A nanobody against a urease accessory protein from Nitrososphaerota

The surface this nanobody covers lies mostly near the amino terminus of its target, a urease accessory protein from Nitrososphaerota. It consists of a short, largely nonpolar strand, an acidic patch around a helix, and a loop presenting an arginine and a valine.

Target sequence: MLEVNFPVGNIFLDKEFDDLKNGNFERLKISRIKLEKRILRRKTDRGTDVGLKLDPRVTLRNGDVFEKDDKKIVLEQLPEKVISVRLKTKNMTDVMVLLGHIIGNRHRPISIQREEILFPIQADSEKEIFSKLFSNIITHIEMTIKEQVFYPTSGADLHEH

Starting nanobody: QVQLQESGGGLVQAGGSLRLSCTASGRTSNIRAMGWFRQAPGKDREFVAAIKWKSGTTDNAGSVKGRFTISRDNAKNTVYLQMNSLKPEDTAVYYCAAGKVLLVTDESFYDYWGQGTQVTVSS

A model of the two together, with the target as the first chain:
Amino acid sequence: MLEVNFPVGNIFLDKEFDDLKNGNFERLKISRIKLEKRILRRKTDRGTDVGLKLDPRVTLRNGDVFEKDDKKIVLEQLPEKVISVRLKTKNMTDVMVLLGHIIGNRHRPISIQREEILFPIQADSEKEIFSKLFSNIITHIEMTIKEQVFYPTSGADLHEH
Amino acid sequence: QVQLQESGGGLVQAGGSLRLSCTASGRTSNIRAMGWFRQAPGKDREFVAAIKWKSGTTDNAGSVKGRFTISRDNAKNTVYLQMNSLKPEDTAVYYCAAGKVLLVTDESFYDYWGQGTQVTVSS
């Protein structure tokens, strides 16, 4: 078992790893929920048995690079099903507030982008459930199911654009 | 296994400039970042500036942004801290540090430390 405690950097944040994207590395695939764990054991896509025992100073992030025993391991957050809710017209502040309220009442994290809210689901059947919850505003929105890496929006992310 | 040699500290009047140097020797091939920290009397040591060795990307503490510039000479394994528009609150012992990871603002991720050089800014 290859034990790692903290990353040397991140493939998305550090230009030092631009060459790694074309090089020899292993992928450690982890779901978004598992990124909050501090102790994990997983095999890479090449079968390397990796033990993560995270230093208290760090949390796992998509793209974190670990190095041990001449191996380079990149943490890869798995895509998950999300519902994308898009506004059909601009400047529908009331609709956006209602969307956030309804999704929040279901205890789902959200990702907020221009005229679009994304939130994770477990099954395609949840689209019908949320369609009913959004019934008062359904004519103002389009709902689609996508599969993608999901990043929740935090208060810090809203201050700039 | 890495030794850091600092130089360039001293006494300077407010508004003046100093240039600190730090040369790394020994087994430097694993160094990913070098930086400067400072400690004023009675205060905790704080981040000043860092440079990522391969890319040359820099990071500066907000309190010194626009006044201090970190740079490097890769051939000499040396980093420099150019300190301009010095203020009395910049008075501190300045420490050079080197680390094996790109987490550059937290002193706990630096593996090697110099002995420090005193910078005193008179009013």
């Amino acid at each position: 078992m290859l034990e790692v405690n903290f990353p040397v950097g991140n493939i998305f944040l550090d230009k030092e790893f631009d060459d790694l994207k074309n090089g020899n590395f292993e992928r450690l695939k982890i779901s978004r929920i598992k990124l909050e764990k501090r102790i994990l054991r997983r095999k890479t896509d090449r079968g390397t048995d990796v033990g993560l025992k995270l230093d208290p100073r760090v949390t796992l992030r998509n793209g974190d690079v670990f190095e041990k025993d001449d191996k380079k391991i990149v943490l890869e957050q798995l895509p998950e099903k999300v519902i994308s809710v898009r506004l059909k017209t601009k400047n529908m502040t009331d609709v956006m507030v209602l969307l956030g309220h309804i999704i929040g009442n279901r205890h789902r994290p959200i990702s907020i982008q221009r005229e679009e809210i994304l939130f994770p689901i477990q099954a395609d059947s949840e689209k019908e459930i949320f369609s009913k919850l959004f019934s008062n505003i359904i004519t103002h929105i389009e709902m689609t199911i996508k599969e993608q890496v999901f990043y929740p929006t935090s208060g810090a992310d809203l201050h700039e654009h | 296994q890495v030794q850091l040699q600092e130089s360039g500290g001293g006494l300077v009047q407010a508004g003046g400039s100093l240039r600190l140097s730090c040369t790394a020797s020994g087994r430097t091939s694993n160094i990913r970042a070098m930086g400067w920290f400072r400690q004023a009397p009675g205060k905790d040591r704080e981040f000043v500036a860092a440079i990522k060795w391969k890319s040359g990307t820099t990071d500066n503490a907000g309190s010194v942004k626009g006044r201090f510039t970190i740079s490097r000479d890769n051939a000499k394994n040396t980093v420099y801290l150019q300190m301009n528009s010095l203020k009395p609150e910049d008075t501190a012992v300045y420490y050079c540090a080197a680390g094996k990871v790109l987490l550059v603002t937290d002193e706990s991720f630096y593996d090697y430390w110099g002995q420090g050089t005193q910078v005193t800014v008179s009013s």

All structures here are computed, and the effect of each mutation is inferred from the predicted interface rather than measured. Residues are numbered sequentially along each chain, without an antibody scheme.

At the start, the nanobody's CDR3 lies along the target's F6 to G9 and reaches the loop at R57 and V58. CDR1 and CDR2 bring basic side chains to the target's D14, D19 and E67. Each round mutates the parent, meaning the best design so far, and is judged against it.

Round 1 combines S55T, S108F and F109L. In the parent, S55 hydrogen-bonds to the target's E16 and S108 to its R57, while F109 rests against target F6, R57 and V58. The result is a probable impairment, and a large one. The variant has no reliable placement on the target, so no single mutation can be blamed.

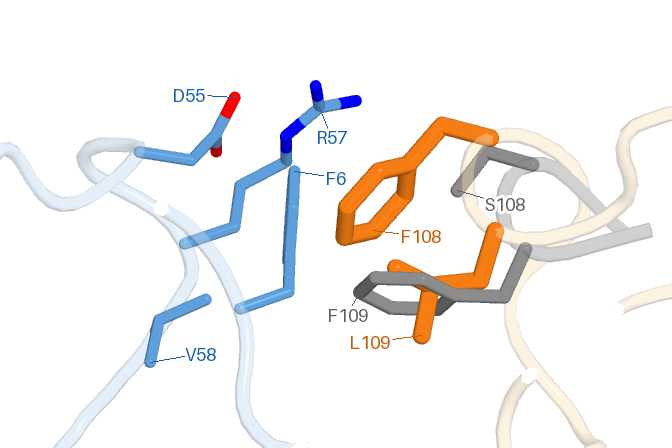
S108F and F109L near target F6, R57 and V58, with old side chains in gray, new ones in orange and target residues in blue. These views use one predicted model apiece and draw its polar contacts as dashes; the text counts only contacts that most of the models share.

Round 2 pairs R32H with K52T. The binder's R32 touches target V8 and forms a salt bridge with E67, and its K52 forms one with target D14. The pair is predicted to weaken binding sharply, leaving no convincing complex. Loss of positive charge opposite an acidic surface is a plausible cause.

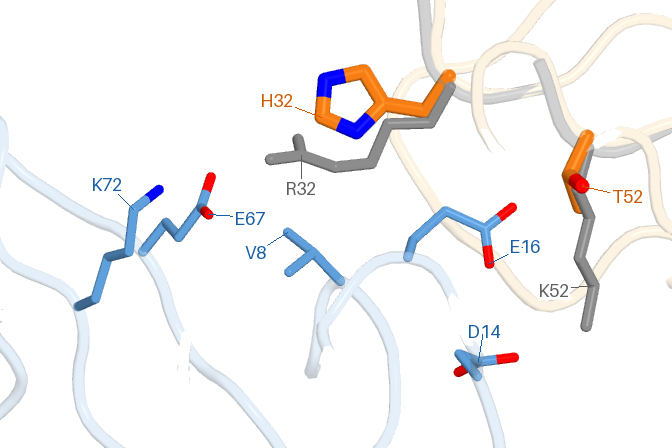
R32H and K52T laid onto the parent's pose, near target V8, D14 and E67.

Round 3 brings us to K54T, S55N and V101L. The binder's K54 and S55 hydrogen-bond to target E16, K54 also pairs with target D19, and V101 lies against target F6 and V8. Together the mutations badly hurt modelled binding, and the nanobody's position becomes uncertain. Lost polar contacts or extra bulk at 101 could be responsible.

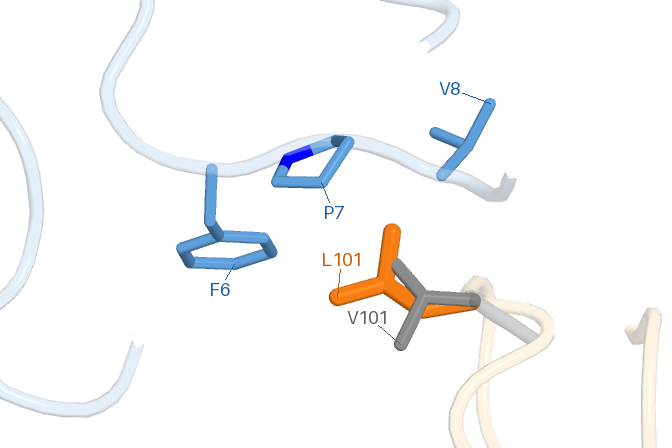
V101L superimposed on the parent's pose, beside target F6, P7 and V8.

Round 4 makes V101T alone, exchanging a methyl for a hydroxyl in the CDR3 residue that meets target F6 and V8. This binder is likely tighter than the starting design, and it becomes the parent. T101 keeps the same partners, while the binder's S108 loses its packing against target R57. These contacts do not explain the gain, though threonine may suit a partly exposed site by keeping valine's shape and adding polarity.

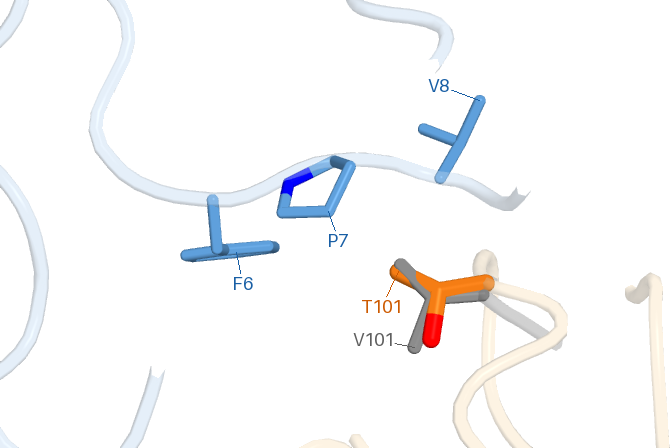
V101T beside target F6, P7 and V8.

Round 5 tests R32Y, replacing the CDR1 arginine that lies on target V8 and pairs with E67. The variant is likely to bind far less avidly than the parent. No dependable binding geometry emerges. Tyrosine can offer packing and a hydrogen bond, so the missing charge is the natural suspect.

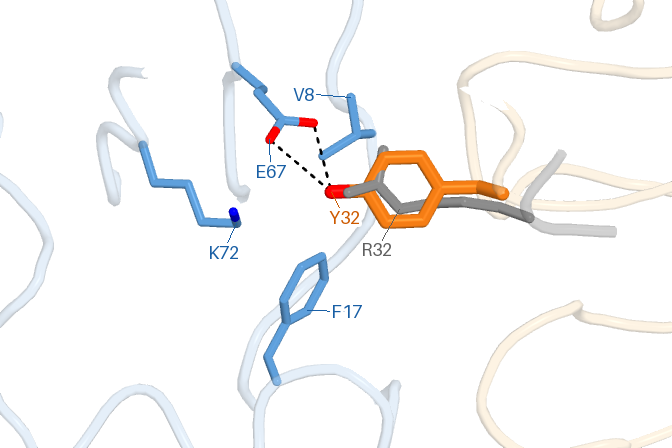
R32Y among target V8, F17, E67 and K72.

Round 6 makes L103F at a CDR3 leucine that only grazes target P7 and V8. It is probably a wash, and the parent stays. The ring settles against P7, and in CDR2, K54 gains a salt bridge to target D19 and S55 a backbone hydrogen bond to target E16. Added contacts evidently need not improve a prediction.

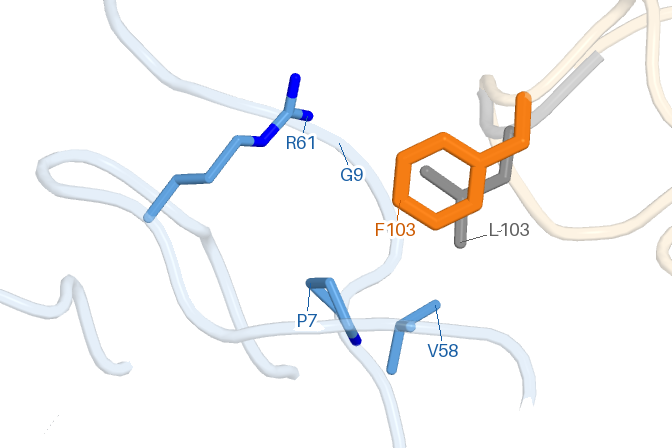
L103F near target P7, G9, V58 and R61.

Round 7 joins K54R to F109I. In this parent, K54 leans on target E16, and F109 on target F6 and V58. The combination greatly weakens predicted binding and yields no trustworthy pose. Since arginine preserves the charge, the lost aromatic ring is a tempting explanation, but neither mutation is tested alone.

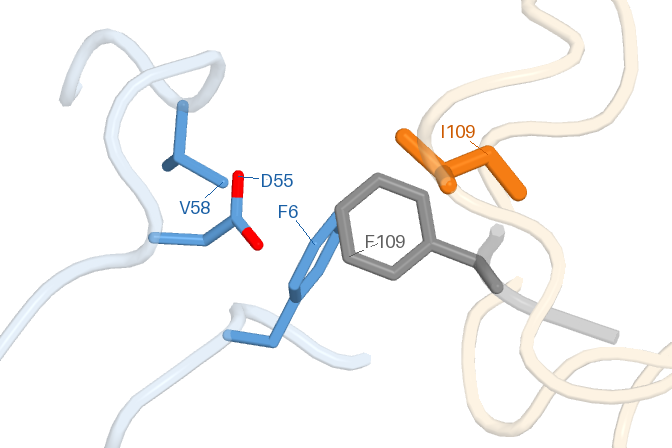
F109I beside target F6, D55 and V58.

In round 8, consider T57D, L102D and S108Q. The binder's T57 brushes target K15, and its S108 hydrogen-bonds to target R57. Its L102 bonds backbone to backbone with target V8 and nestles among G9, D14, E16 and F17. The set severely hurts computed binding, with no credible complex to inspect. A likely reason is that D102 puts a negative charge beside target acids while giving up nonpolar packing, although its companions may contribute.

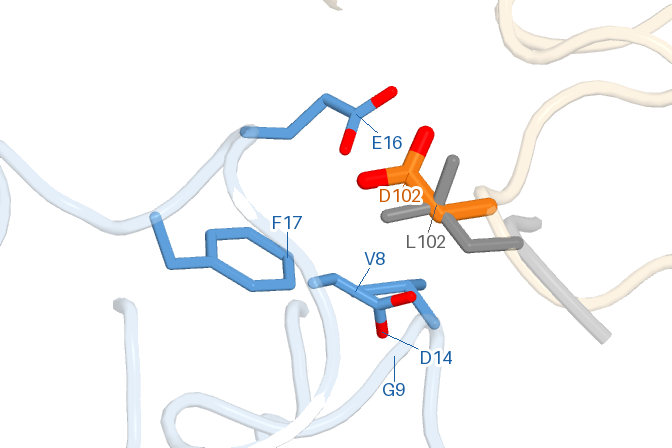
L102D laid onto the parent's pose, among target V8, G9, D14, E16 and F17.

Round 9 combines T57Q with S108Q, again replacing the threonine that skims target K15 and the serine bonded to target R57. The binder is likely tighter than the parent, and both mutations are carried forward. Q57 hydrogen-bonds to the backbone of target L13 and K15 and lies against D14 and K15. Q108 keeps the bond to target R57 and adds packing.

Elsewhere, the binder's R32 gains a salt bridge to target E16, while K52 loses its packing there and S55 trades its hydrogen bond to E16 for contact with target K15. Glutamine's longer reach probably helps, but the credit belongs to the pair.

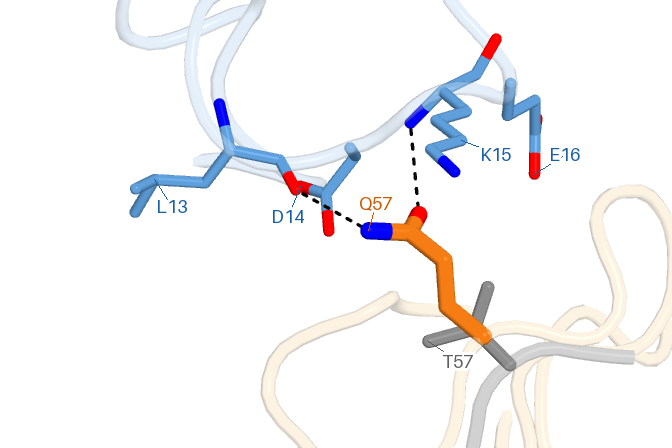
T57Q beside target L13, D14, K15 and E16.

Round 10 changes consecutive CDR3 residues with T101R, L102I and L103V. The threonine touches target F6 and V8, L102 fills the site between strand and helix, and L103 now rests on target P7. The variant is expected to bind much less avidly than the parent, and its pose is unresolved. A long arginine followed by side chains that branch near the backbone may fit poorly along the target's strand.

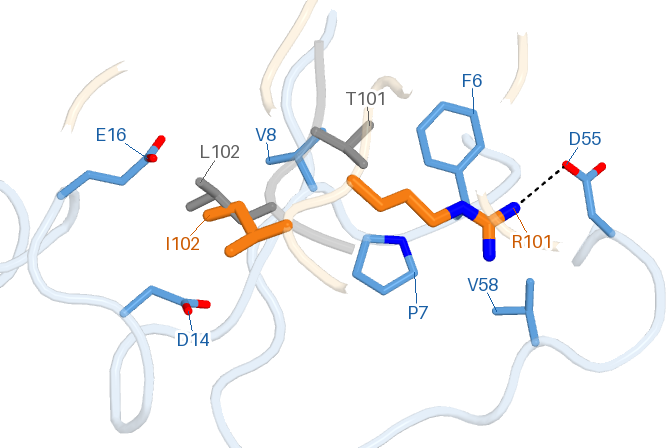
T101R and L102I near target F6, V8, D14 and E16.

Round 11 applies R32D, T101I and L102I. The parent's R32 pairs with target E16 and E67, close to the like charge of target K72, while T101 and L102 hold the strand around target V8. A large impairment is probable, and no firm placement is found. Aspartate at 32 would plausibly repel the glutamates, though either isoleucine could also disturb the fit.

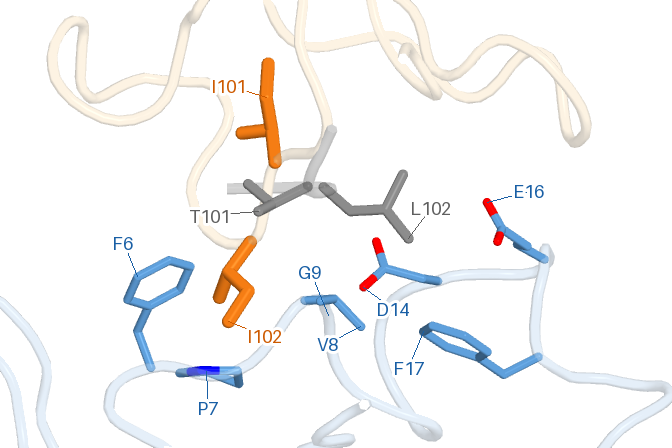
T101I and L102I superimposed on the parent's pose, near target F6, V8, G9 and F17.

Round 12 returns to L103F, now in a parent whose leucine sits against target P7. The mutation leaves predicted binding essentially unchanged and is not kept. F103 spreads over target P7, V8 and G9, but the binder's Q57 loses contact with target D14 and Q108 loses a hydrogen bond to target R57. Gains and losses may cancel.

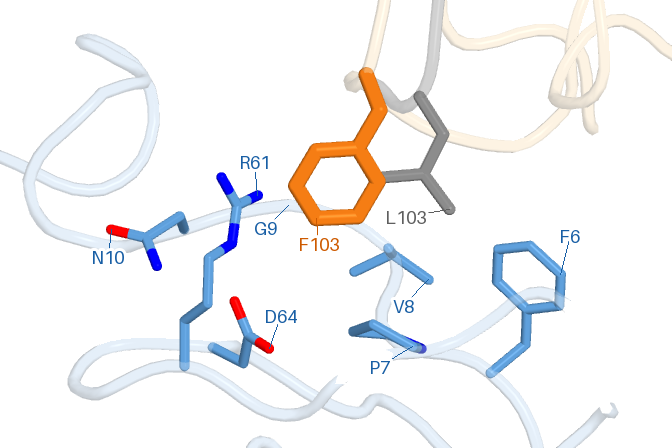
L103F beside target P7, V8, G9 and N10.

Round 13 takes up L103F together with T105L and F109W. In the parent, L103 meets target P7, T105 has no persistent partner on the target, and F109 touches target F6 and V58. The combination helps modelled binding and becomes the parent. F103 again covers P7, V8 and G9, W109 reaches target R57 as well as F6 and V58, and L105 still makes no lasting contact. Because L103F alone is neutral, the larger ring at 109 is an appealing explanation, but an indirect effect of L105 or cooperation among the mutations remains possible.

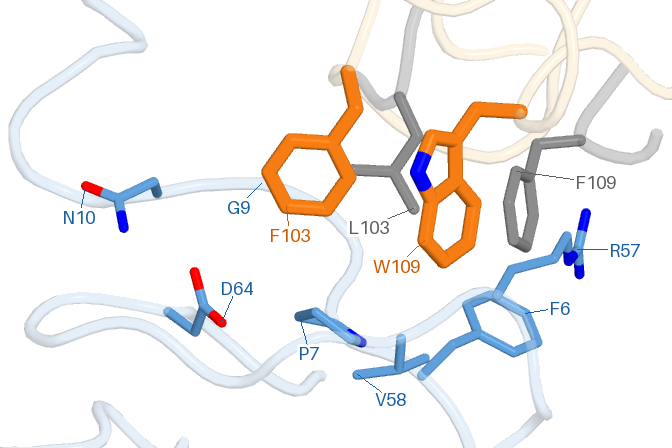
L103F and F109W near target F6, P7, G9, R57 and V58.

Round 14 makes K52G and S55N in CDR2, where the lysine pairs with target D14 and the serine touches target E16. This binder is likely far looser than the parent and has no well-defined pose. Glycine cannot form the salt bridge and may make the loop more flexible, although a cost from asparagine cannot be excluded.

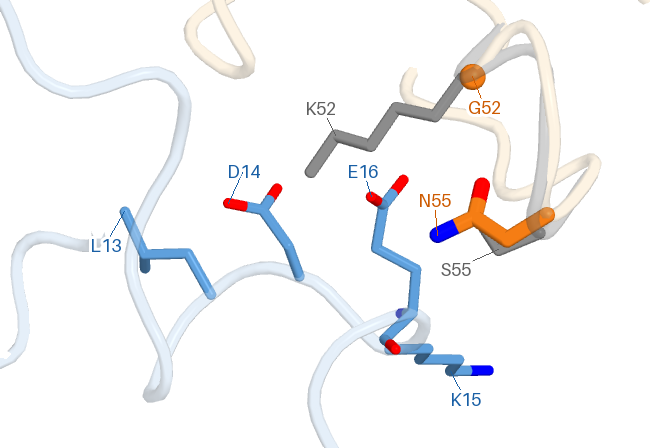
K52G and S55N laid onto the parent's pose, beside target L13, D14, K15 and E16.

Round 15 tests R32Q alone, at the arginine that touches target V8 and bridges E16 and E67. The variant is likely to bind far less avidly than the parent, and it cannot be placed with confidence. Glutamine is long and polar but neutral, so this result, like that for tyrosine, suggests a need for positive charge.

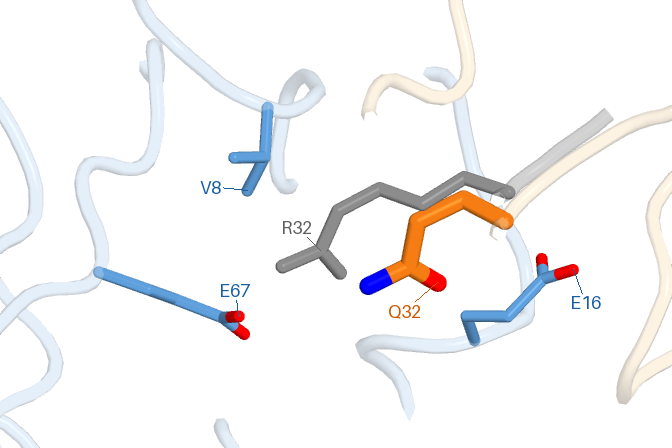
R32Q near target V8, E16 and E67.

Round 16 combines K100G, T101V and L102R. The binder's K100 makes only glancing contact with target V8, T101 lies on target F6 and V8, and L102 is enclosed by target V8, G9, D14, E16 and F17. The outcome is a probable severe impairment, without a reliable complex. Arginine may be too long and polar for the leucine's site despite the nearby acids, but the glycine and the return to valine may also matter.

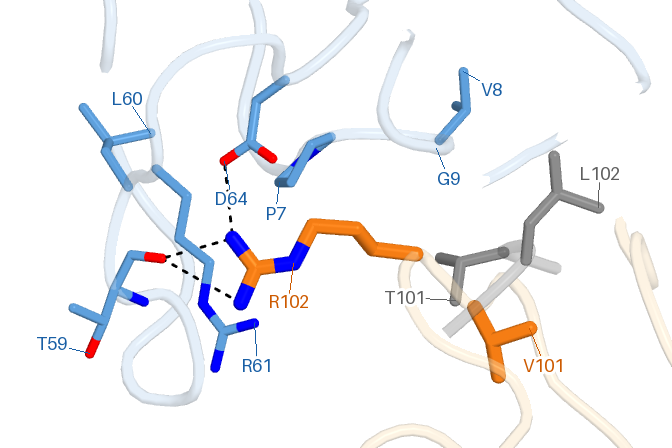
T101V and L102R near target P7, V8, G9 and D64.

The best design overall comes from round 13 and carries T57Q, V101T, L103F, T105L, S108Q and F109W. It is predicted to bind far better than the starting nanobody, through a confidently modelled interface.

Final nanobody: QVQLQESGGGLVQAGGSLRLSCTASGRTSNIRAMGWFRQAPGKDREFVAAIKWKSGQTDNAGSVKGRFTISRDNAKNTVYLQMNSLKPEDTAVYYCAAGKTLFVLDEQWYDYWGQGTQVTVSS

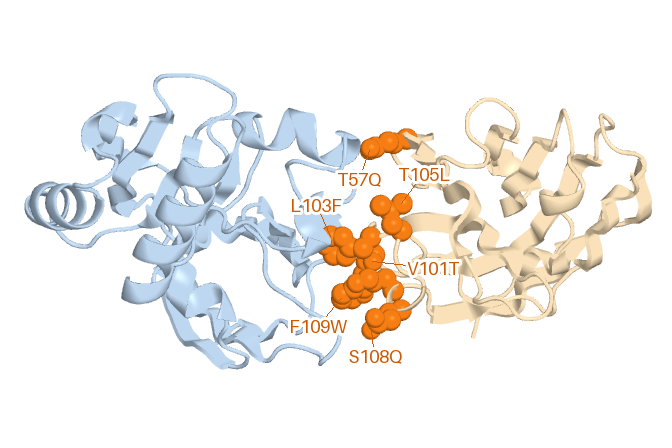
The whole final complex, with the target in pale blue, the binder in pale orange and side chains that differ from the start as orange spheres.

The predictions favor a binder that meets this target's acids with positive charge and its strand with close packing. Arginine at binder position 32, facing target E16 and E67, has the clearest support, and threonine is preferred to valine at 101. Evidence from combined mutations supports lysine at 52 opposite target D14 and leucine at 102 between strand and helix. It also favors glutamines at 57 and 108, reaching the target's backbone and its R57, and a large aromatic at 109 over target F6, R57 and V58. Position 103 accepts leucine or phenylalanine.

The predictions argue against removing the charge at 32. Less certainly, because these mutations come only in company, they also disfavor losing the lysine at 52, enlarging the side chain at 101, putting a charged residue or isoleucine at 102, and replacing the ring at 109 with an aliphatic chain.